Substitutions in a minibinder against ATP synthase subunit delta from Acidihalobacter

Target sequence: MSEQVTLARPYARAAFELAQAENAIERWKSAVETLAALSVMPDVQAVIGDPRLPPMVQAQILIDAGGDAFDTEASNLVRVLAENRRLDVAPEIAAHFEAMADAAAGTVEAEAVSAYPLDEAQRKQLVEALKRRLGKNVNLQTREDPELLGGVVVRAGDLVIDGSLKGRLGQMARAMSR

Starting binder sequence: MSLIEESFEEIKSYFYEKYFSPEYKEFKKKHPELAEKLEKAIEEGDIEEAPRAFIDFKIFQMQ

The predicted pose of the binder on its target:
């Protein structure tokens, strides 16, 4: 295990525990991802590596650069990382946080039945849509059923999302038969 | 009439119902290339491409 991975873990755990306690996992995820993205930019690396800048000045530059991504608590994380000279492990912090969020969310098995084959891009976007909706990781299997006429039906645990056109024909037939 | 022709007519009917909806406007704003693909397929009567492009809108609706 690399030294950076080991140093990053306590910070990621502290952030994750705050995120869970506040039901703010998505907000904290955005914060640690923003910090990681900033930390690899050449202009920011010059700030982090400049021995003439006090740690609190380095922190404030990053906090200003992150804008709305850093609320009070996330800004405090940036300050703590700067004081401990750990801003360089921000990518590893984000990776550990994501793994903890994934483990806490769990995994749901899902099936998508579509009228036409899903291509790889559509499959990927469907997995992402279900992850956002369910707050869980999704293992997706797909199959085809032309009888749907159009669209897609998804089953994931107790959730059923019927985005097919098949139900429209049944509804029309019942309305006409009164 | 074949299932693919029936599929196209149902997709076209649904598309005209939704075209001016706020939901479709948001789809077009966020994914203009996917919206253009669907619109073109319907306008040209492309019975093979329209059902494939239609899935993109249905996936968007699930988010």

All structures and binding effects described here were predicted by computation, and none was measured.

Round 1. The substitutions R52K, I55A and Q61L were together predicted to be strongly deleterious, and the starting design remained the incumbent. Binder Ile55, in helix 4, had rested against target Tyr116, Leu118 and Gln122, while the backbone of binder Arg52 hydrogen-bonded to that glutamine; binder Gln61 had no lasting partner. The variant could not be placed reliably. Alanine offers much less nonpolar surface than isoleucine, a possible cause that this round did not isolate.

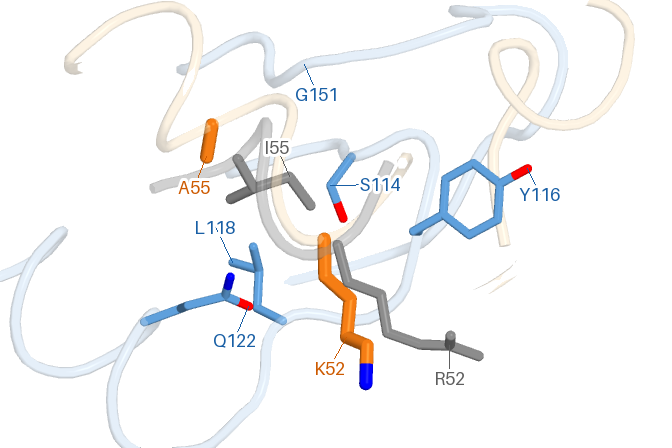
I55A and R52K overlaid on the incumbent's pose near target Tyr116, Leu118 and Gln122, with old side chains gray, new ones orange and target residues blue. These views use one predicted model apiece and draw its polar contacts as dashes; the description keeps to bonds found in a majority of the models.

Round 2. A variant carrying E9L, F15Y and Q61L came out far behind in the prediction and was discarded. None of these binder positions, two in helix 1 and one in helix 4, had touched the target consistently, yet the binding mode became uncertain. The contacts did not explain the loss.

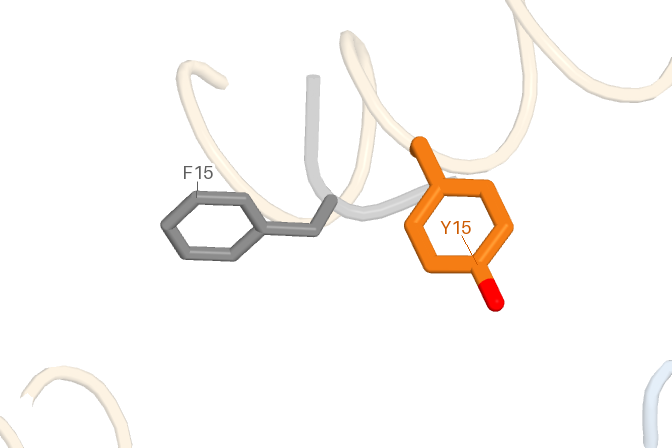
F15Y overlaid on the incumbent's pose, with no target residue near enough to be drawn.

Round 3. E48N, P51L and K58M, all in helix 4, were jointly predicted to be beneficial, and the variant became the incumbent. Binder Asn48 reached target Tyr116, which the glutamate had not done, and Leu51 kept the proline's contact with that tyrosine. Binder Met58 lay against target Gly151 as well as the lysine's partner, Gly163. Elsewhere, binder Leu3 gained target Glu147, Ile55 gained Gly151, and Arg52 formed a hydrogen bond to Tyr116. An uncharged, flexible methionine may suit the backbone exposed at glycines, and leucine generally favors a helix, but no single substitution could be credited.

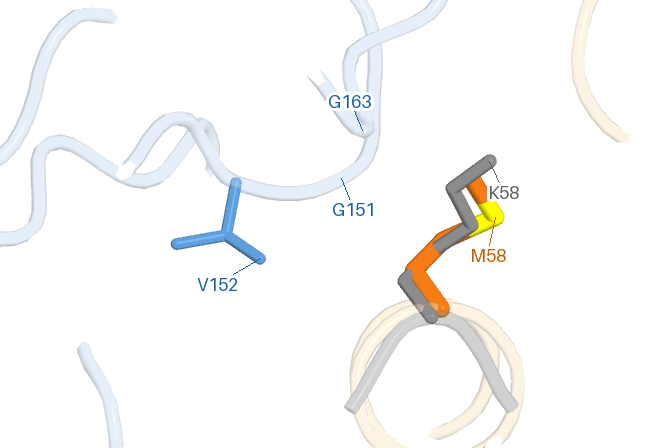
K58M beside target Gly151, Val152 and Gly163.

Round 4. D56E alone was predicted to be highly deleterious and was not kept. Binder Asp56 had nestled against target Gln122 and hydrogen-bonded to it; with glutamate, no dependable complex emerged. Since the charge was unchanged, the extra methylene probably put the carboxylate in a poor position for that bond.

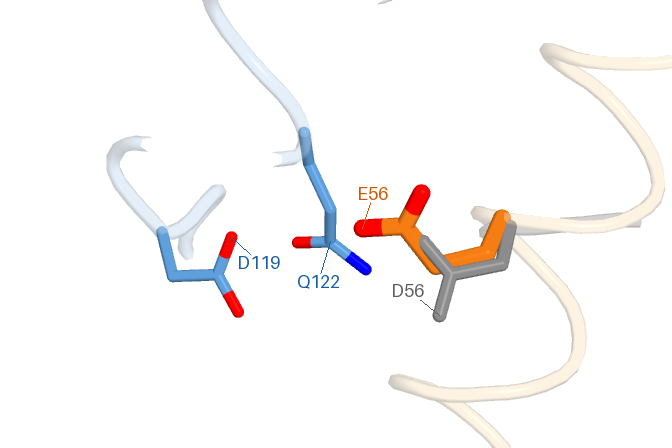
D56E overlaid on the incumbent's pose near target Asp119 and Gln122.

Round 5. With I55H, the binder fell far behind the incumbent in the prediction. Binder Ile55 had sat among target Tyr116, Leu118, Gln122 and Gly151, whereas the histidine variant had no well-defined placement. A flat, polar ring was presumably a poor replacement for a branched hydrocarbon in these largely nonpolar surroundings.

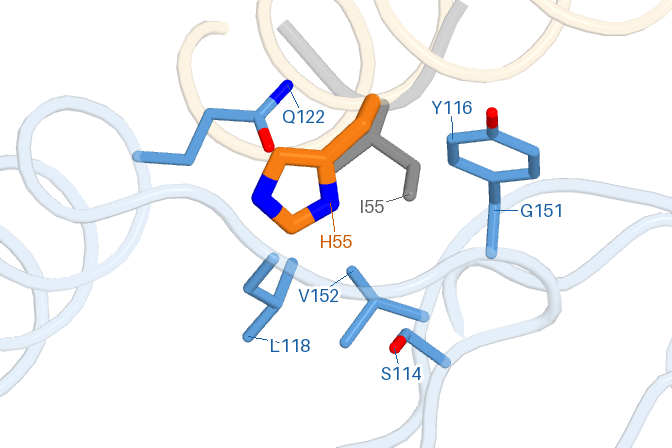
I55H overlaid on the incumbent's pose among target Tyr116, Leu118, Gln122 and Gly151.

Round 6. Combining S7F, R52I and I55Y was predicted to be severely deleterious, so the incumbent stood. Binder Ser7, in helix 1, had hydrogen-bonded to the backbone of target Leu149, and binder Arg52 to target Tyr116; neither replacement side chain can form such a bond. Tyrosine also brought a bulky ring to the site occupied by binder Ile55. Any of these might account for the unresolved binding mode.

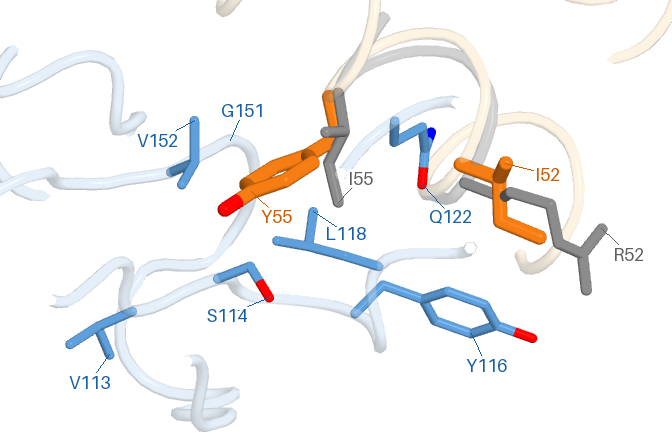
I55Y and R52I overlaid on the incumbent's pose near target Tyr116, Leu118, Gln122 and Gly151.

Round 7. L3E, D46S and M58L came out far behind in the prediction and were dropped. The binder moved to a different part of the target. Its Leu3 had touched target Pro146, Glu147 and Leu149, whereas Glu3 met target Ser2 and hydrogen-bonded to Thr6. Binder residue 58 left the two glycines for target Pro10, Tyr11 and Ala14, and loop residue 46 stayed uninvolved. Binder Glu6, Tyr14 and Asn48 lost target Leu149, Leu165 and Tyr116, respectively. An acid next to target Glu147 may have disfavored the original site, although this was not tested separately.

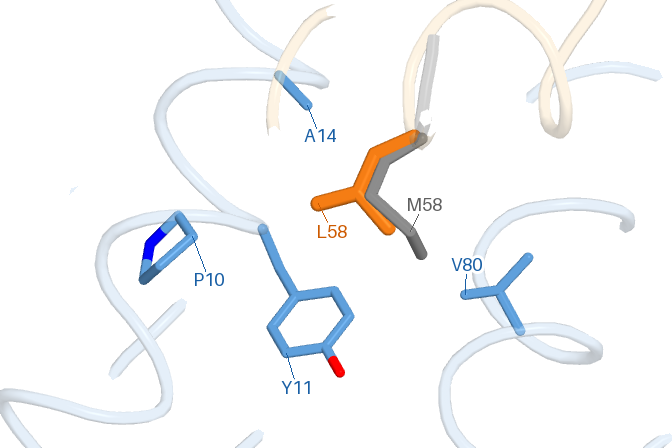
M58L near target Pro10, Tyr11 and Ala14, with the earlier binder overlaid on the new pose.

Round 8. The set L3F, E6M and D56H was predicted to be strongly deleterious and was rejected. Binder Leu3 and Glu6 had both leaned on target Leu149, and binder Asp56 had bonded to target Gln122. The variant's position was too uncertain to assign new contacts. A ring may fit poorly in place of either the leucine or the short aspartate, but the effects could not be separated.

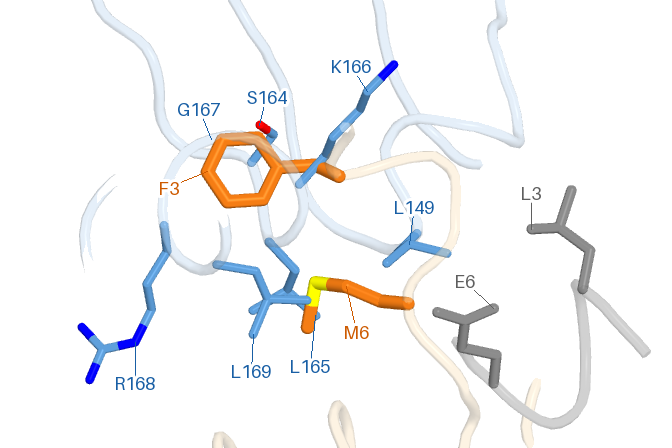
L3F and E6M overlaid on the incumbent's pose near target Leu149, Leu165, Arg168 and Leu169.

Round 9. Q61L, on its own, came out ahead in the prediction and was carried forward. Neither glutamine nor leucine at this binder position engaged the target persistently, so the contacts gave no explanation. Leucine may have stabilized the end of helix 4. Its presence in rounds 1 and 2 was thus unlikely to have been the main cause of those losses.

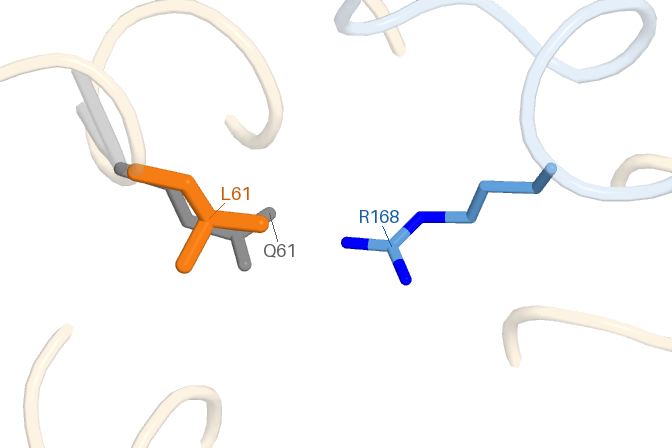
Q61L shown with target Arg168.

Round 10. For L3Q, M58L and I59D, the predicted effect was strongly deleterious, and the incumbent was retained. Binder Leu3 had covered target Pro146, Glu147 and Leu149, Met58 had touched Gly163, and Ile59 had rested on Gln122, Gln125 and Leu126. No trustworthy arrangement was obtained for the variant. Two hydrophobic contact residues had become polar, and a charge against target Leu126 seemed a likely liability.

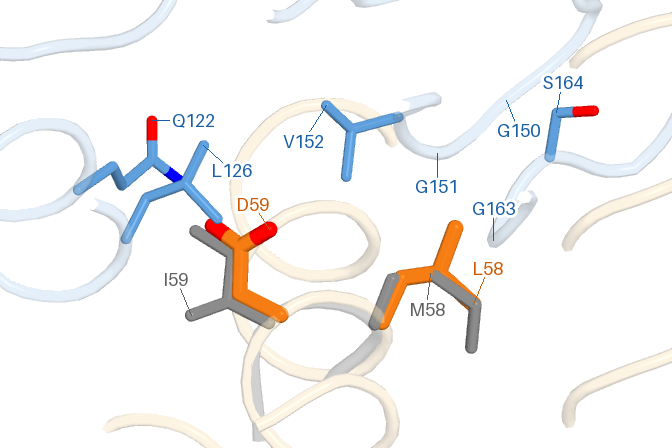
I59D and M58L overlaid on the incumbent's pose near target Gln122, Leu126, Gly151 and Gly163.

Round 11. I11Y, L51P and I59V left the design far behind in the prediction and were not adopted. Binder Ile11 had contacted target Leu165, Leu51 had contacted Tyr116, and Ile59 had adjoined the target helix bearing Leu126; the new complex was ill-defined. Proline had been accommodated at position 51 in the starting design, which cast more suspicion on the larger Tyr11 or the shorter Val59.

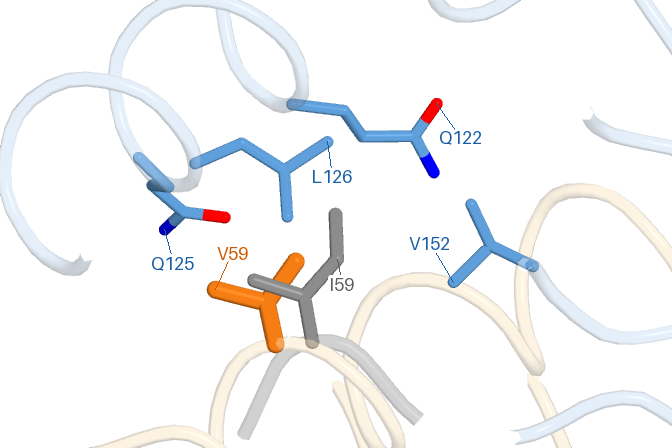
I59V beside target Gln122, Gln125, Leu126 and Val152.

Round 12. The single substitution L3A was predicted to be highly deleterious and was set aside. Binder Leu3 had spanned target Pro146, Glu147 and Leu149, and with alanine the binder could no longer be located with confidence. Together with the variants bearing glutamate, phenylalanine or glutamine here, this suggested that helix 1 relied on an aliphatic anchor of about leucine's size.

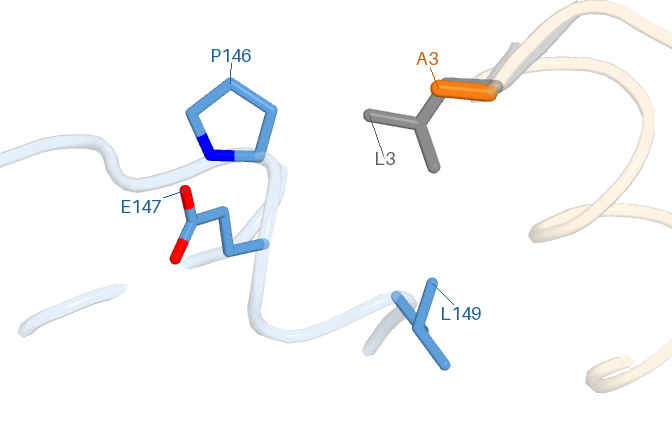
L3A beside target Pro146, Glu147 and Leu149.

Round 13. K30E, E43K and R52K together came out ahead in the prediction, giving a new incumbent. Binder Lys52 preserved the arginine's contact with target Tyr116 and the backbone hydrogen bond to Gln122, and added a salt bridge to Asp119. Binder Ile55 meanwhile lost target Gln122. The charge reversals in helices 2 and 3 lay outside the interface both before and after. The new ion pair was a plausible source of the gain, though it was not isolated.

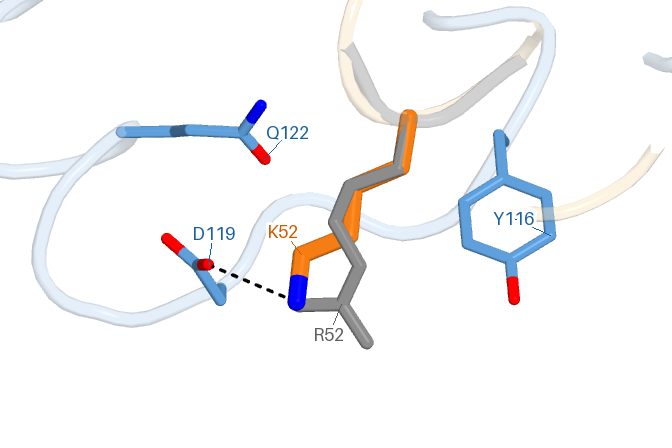
R52K with target Tyr116, Asp119 and Gln122.

Round 14. E6L, E17R and H31E were predicted to be strongly deleterious as a group, and the incumbent was unchanged. Binder Leu6 added target Leu169 to the existing Leu149 contact, binder Ile55 regained target Gln122, and loop residue 31 remained uninvolved. However, binder Glu17 had formed a salt bridge with target Arg168, whereas Arg17 lay against target Met172 and Met176. Replacing an ion pair with like charges probably outweighed the added nonpolar contacts.

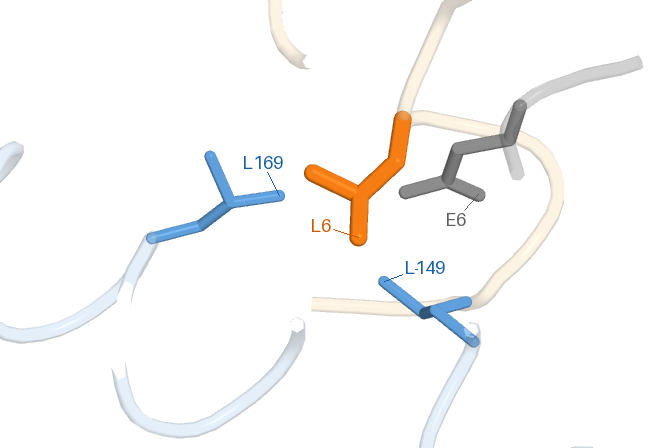
E6L next to target Leu149 and Leu169.

Round 15. Tested alone, F15Y came out far behind in the prediction and was discarded. Neither ring at this binder position held a contact with the target, so the interface offered no explanation. The added hydroxyl may have disturbed the binder's own core, which could also have contributed in round 2.

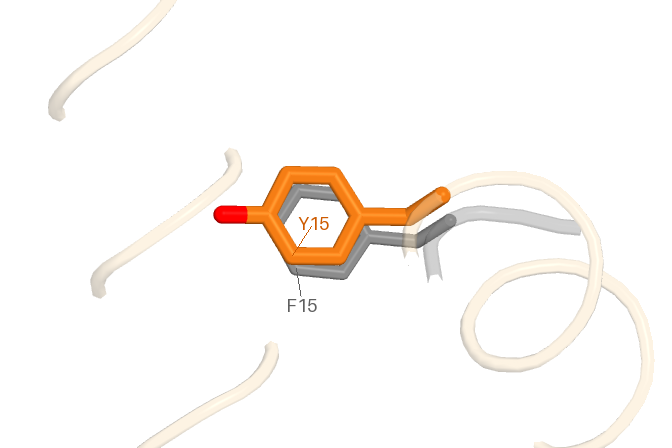
F15Y, with no target residue close enough to appear.

Round 16. I55A by itself was predicted to be severely deleterious and was not retained. Binder Ile55 had touched target Tyr116, Leu118 and Gly151, and truncating it left the binding mode undetermined, as in round 1. Given the histidine and tyrosine variants, this site appeared to need a medium-sized aliphatic side chain.

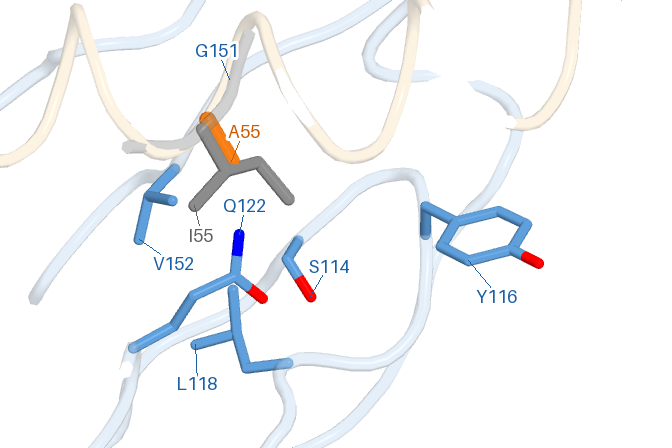
I55A overlaid on the incumbent's pose near target Tyr116, Leu118, Gln122 and Gly151.

The best design was the incumbent from round 13, carrying K30E, E43K, E48N, P51L, R52K, K58M and Q61L. It came out far ahead of the starting design in the prediction, and its interface was modelled with confidence.

Final binder sequence: MSLIEESFEEIKSYFYEKYFSPEYKEFKKEHPELAEKLEKAIKEGDINEALKAFIDFMIFLMQ

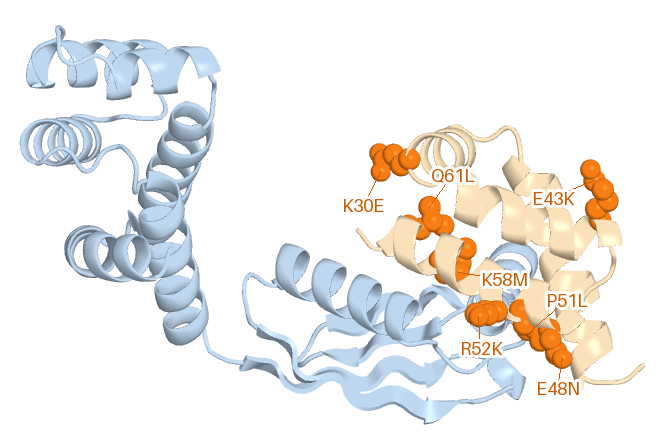
The final complex, with the target pale blue, the binder pale orange and side chains differing from the start as orange spheres.

Overall, the predictions favored an interface carried by binder helices 1 and 4, with aliphatic anchors at Leu3, against target Pro146 and Leu149, and Ile55, against target Tyr116 and Leu118. Further nonpolar contacts, not tested individually, came from binder Ile11, Tyr14 and Phe54 on target Leu165, Leu51 on Tyr116, Met58 on Gly163, Ile59 on Leu126, and Met62 on Val152, Val154 and Ile161. Among polar residues, the predictions favored a short acid at binder position 56 for target Gln122. Less directly, they supported binder Ser7 for the backbone of target Leu149, Glu17 for Arg168, and Lys52 for Asp119. Outside the interface, they preferred leucine at binder position 61 and phenylalanine at 15. They argued against shrinking either anchor, placing a ring at position 55, lengthening Asp56 and, more tentatively, setting a positive charge opposite target Arg168.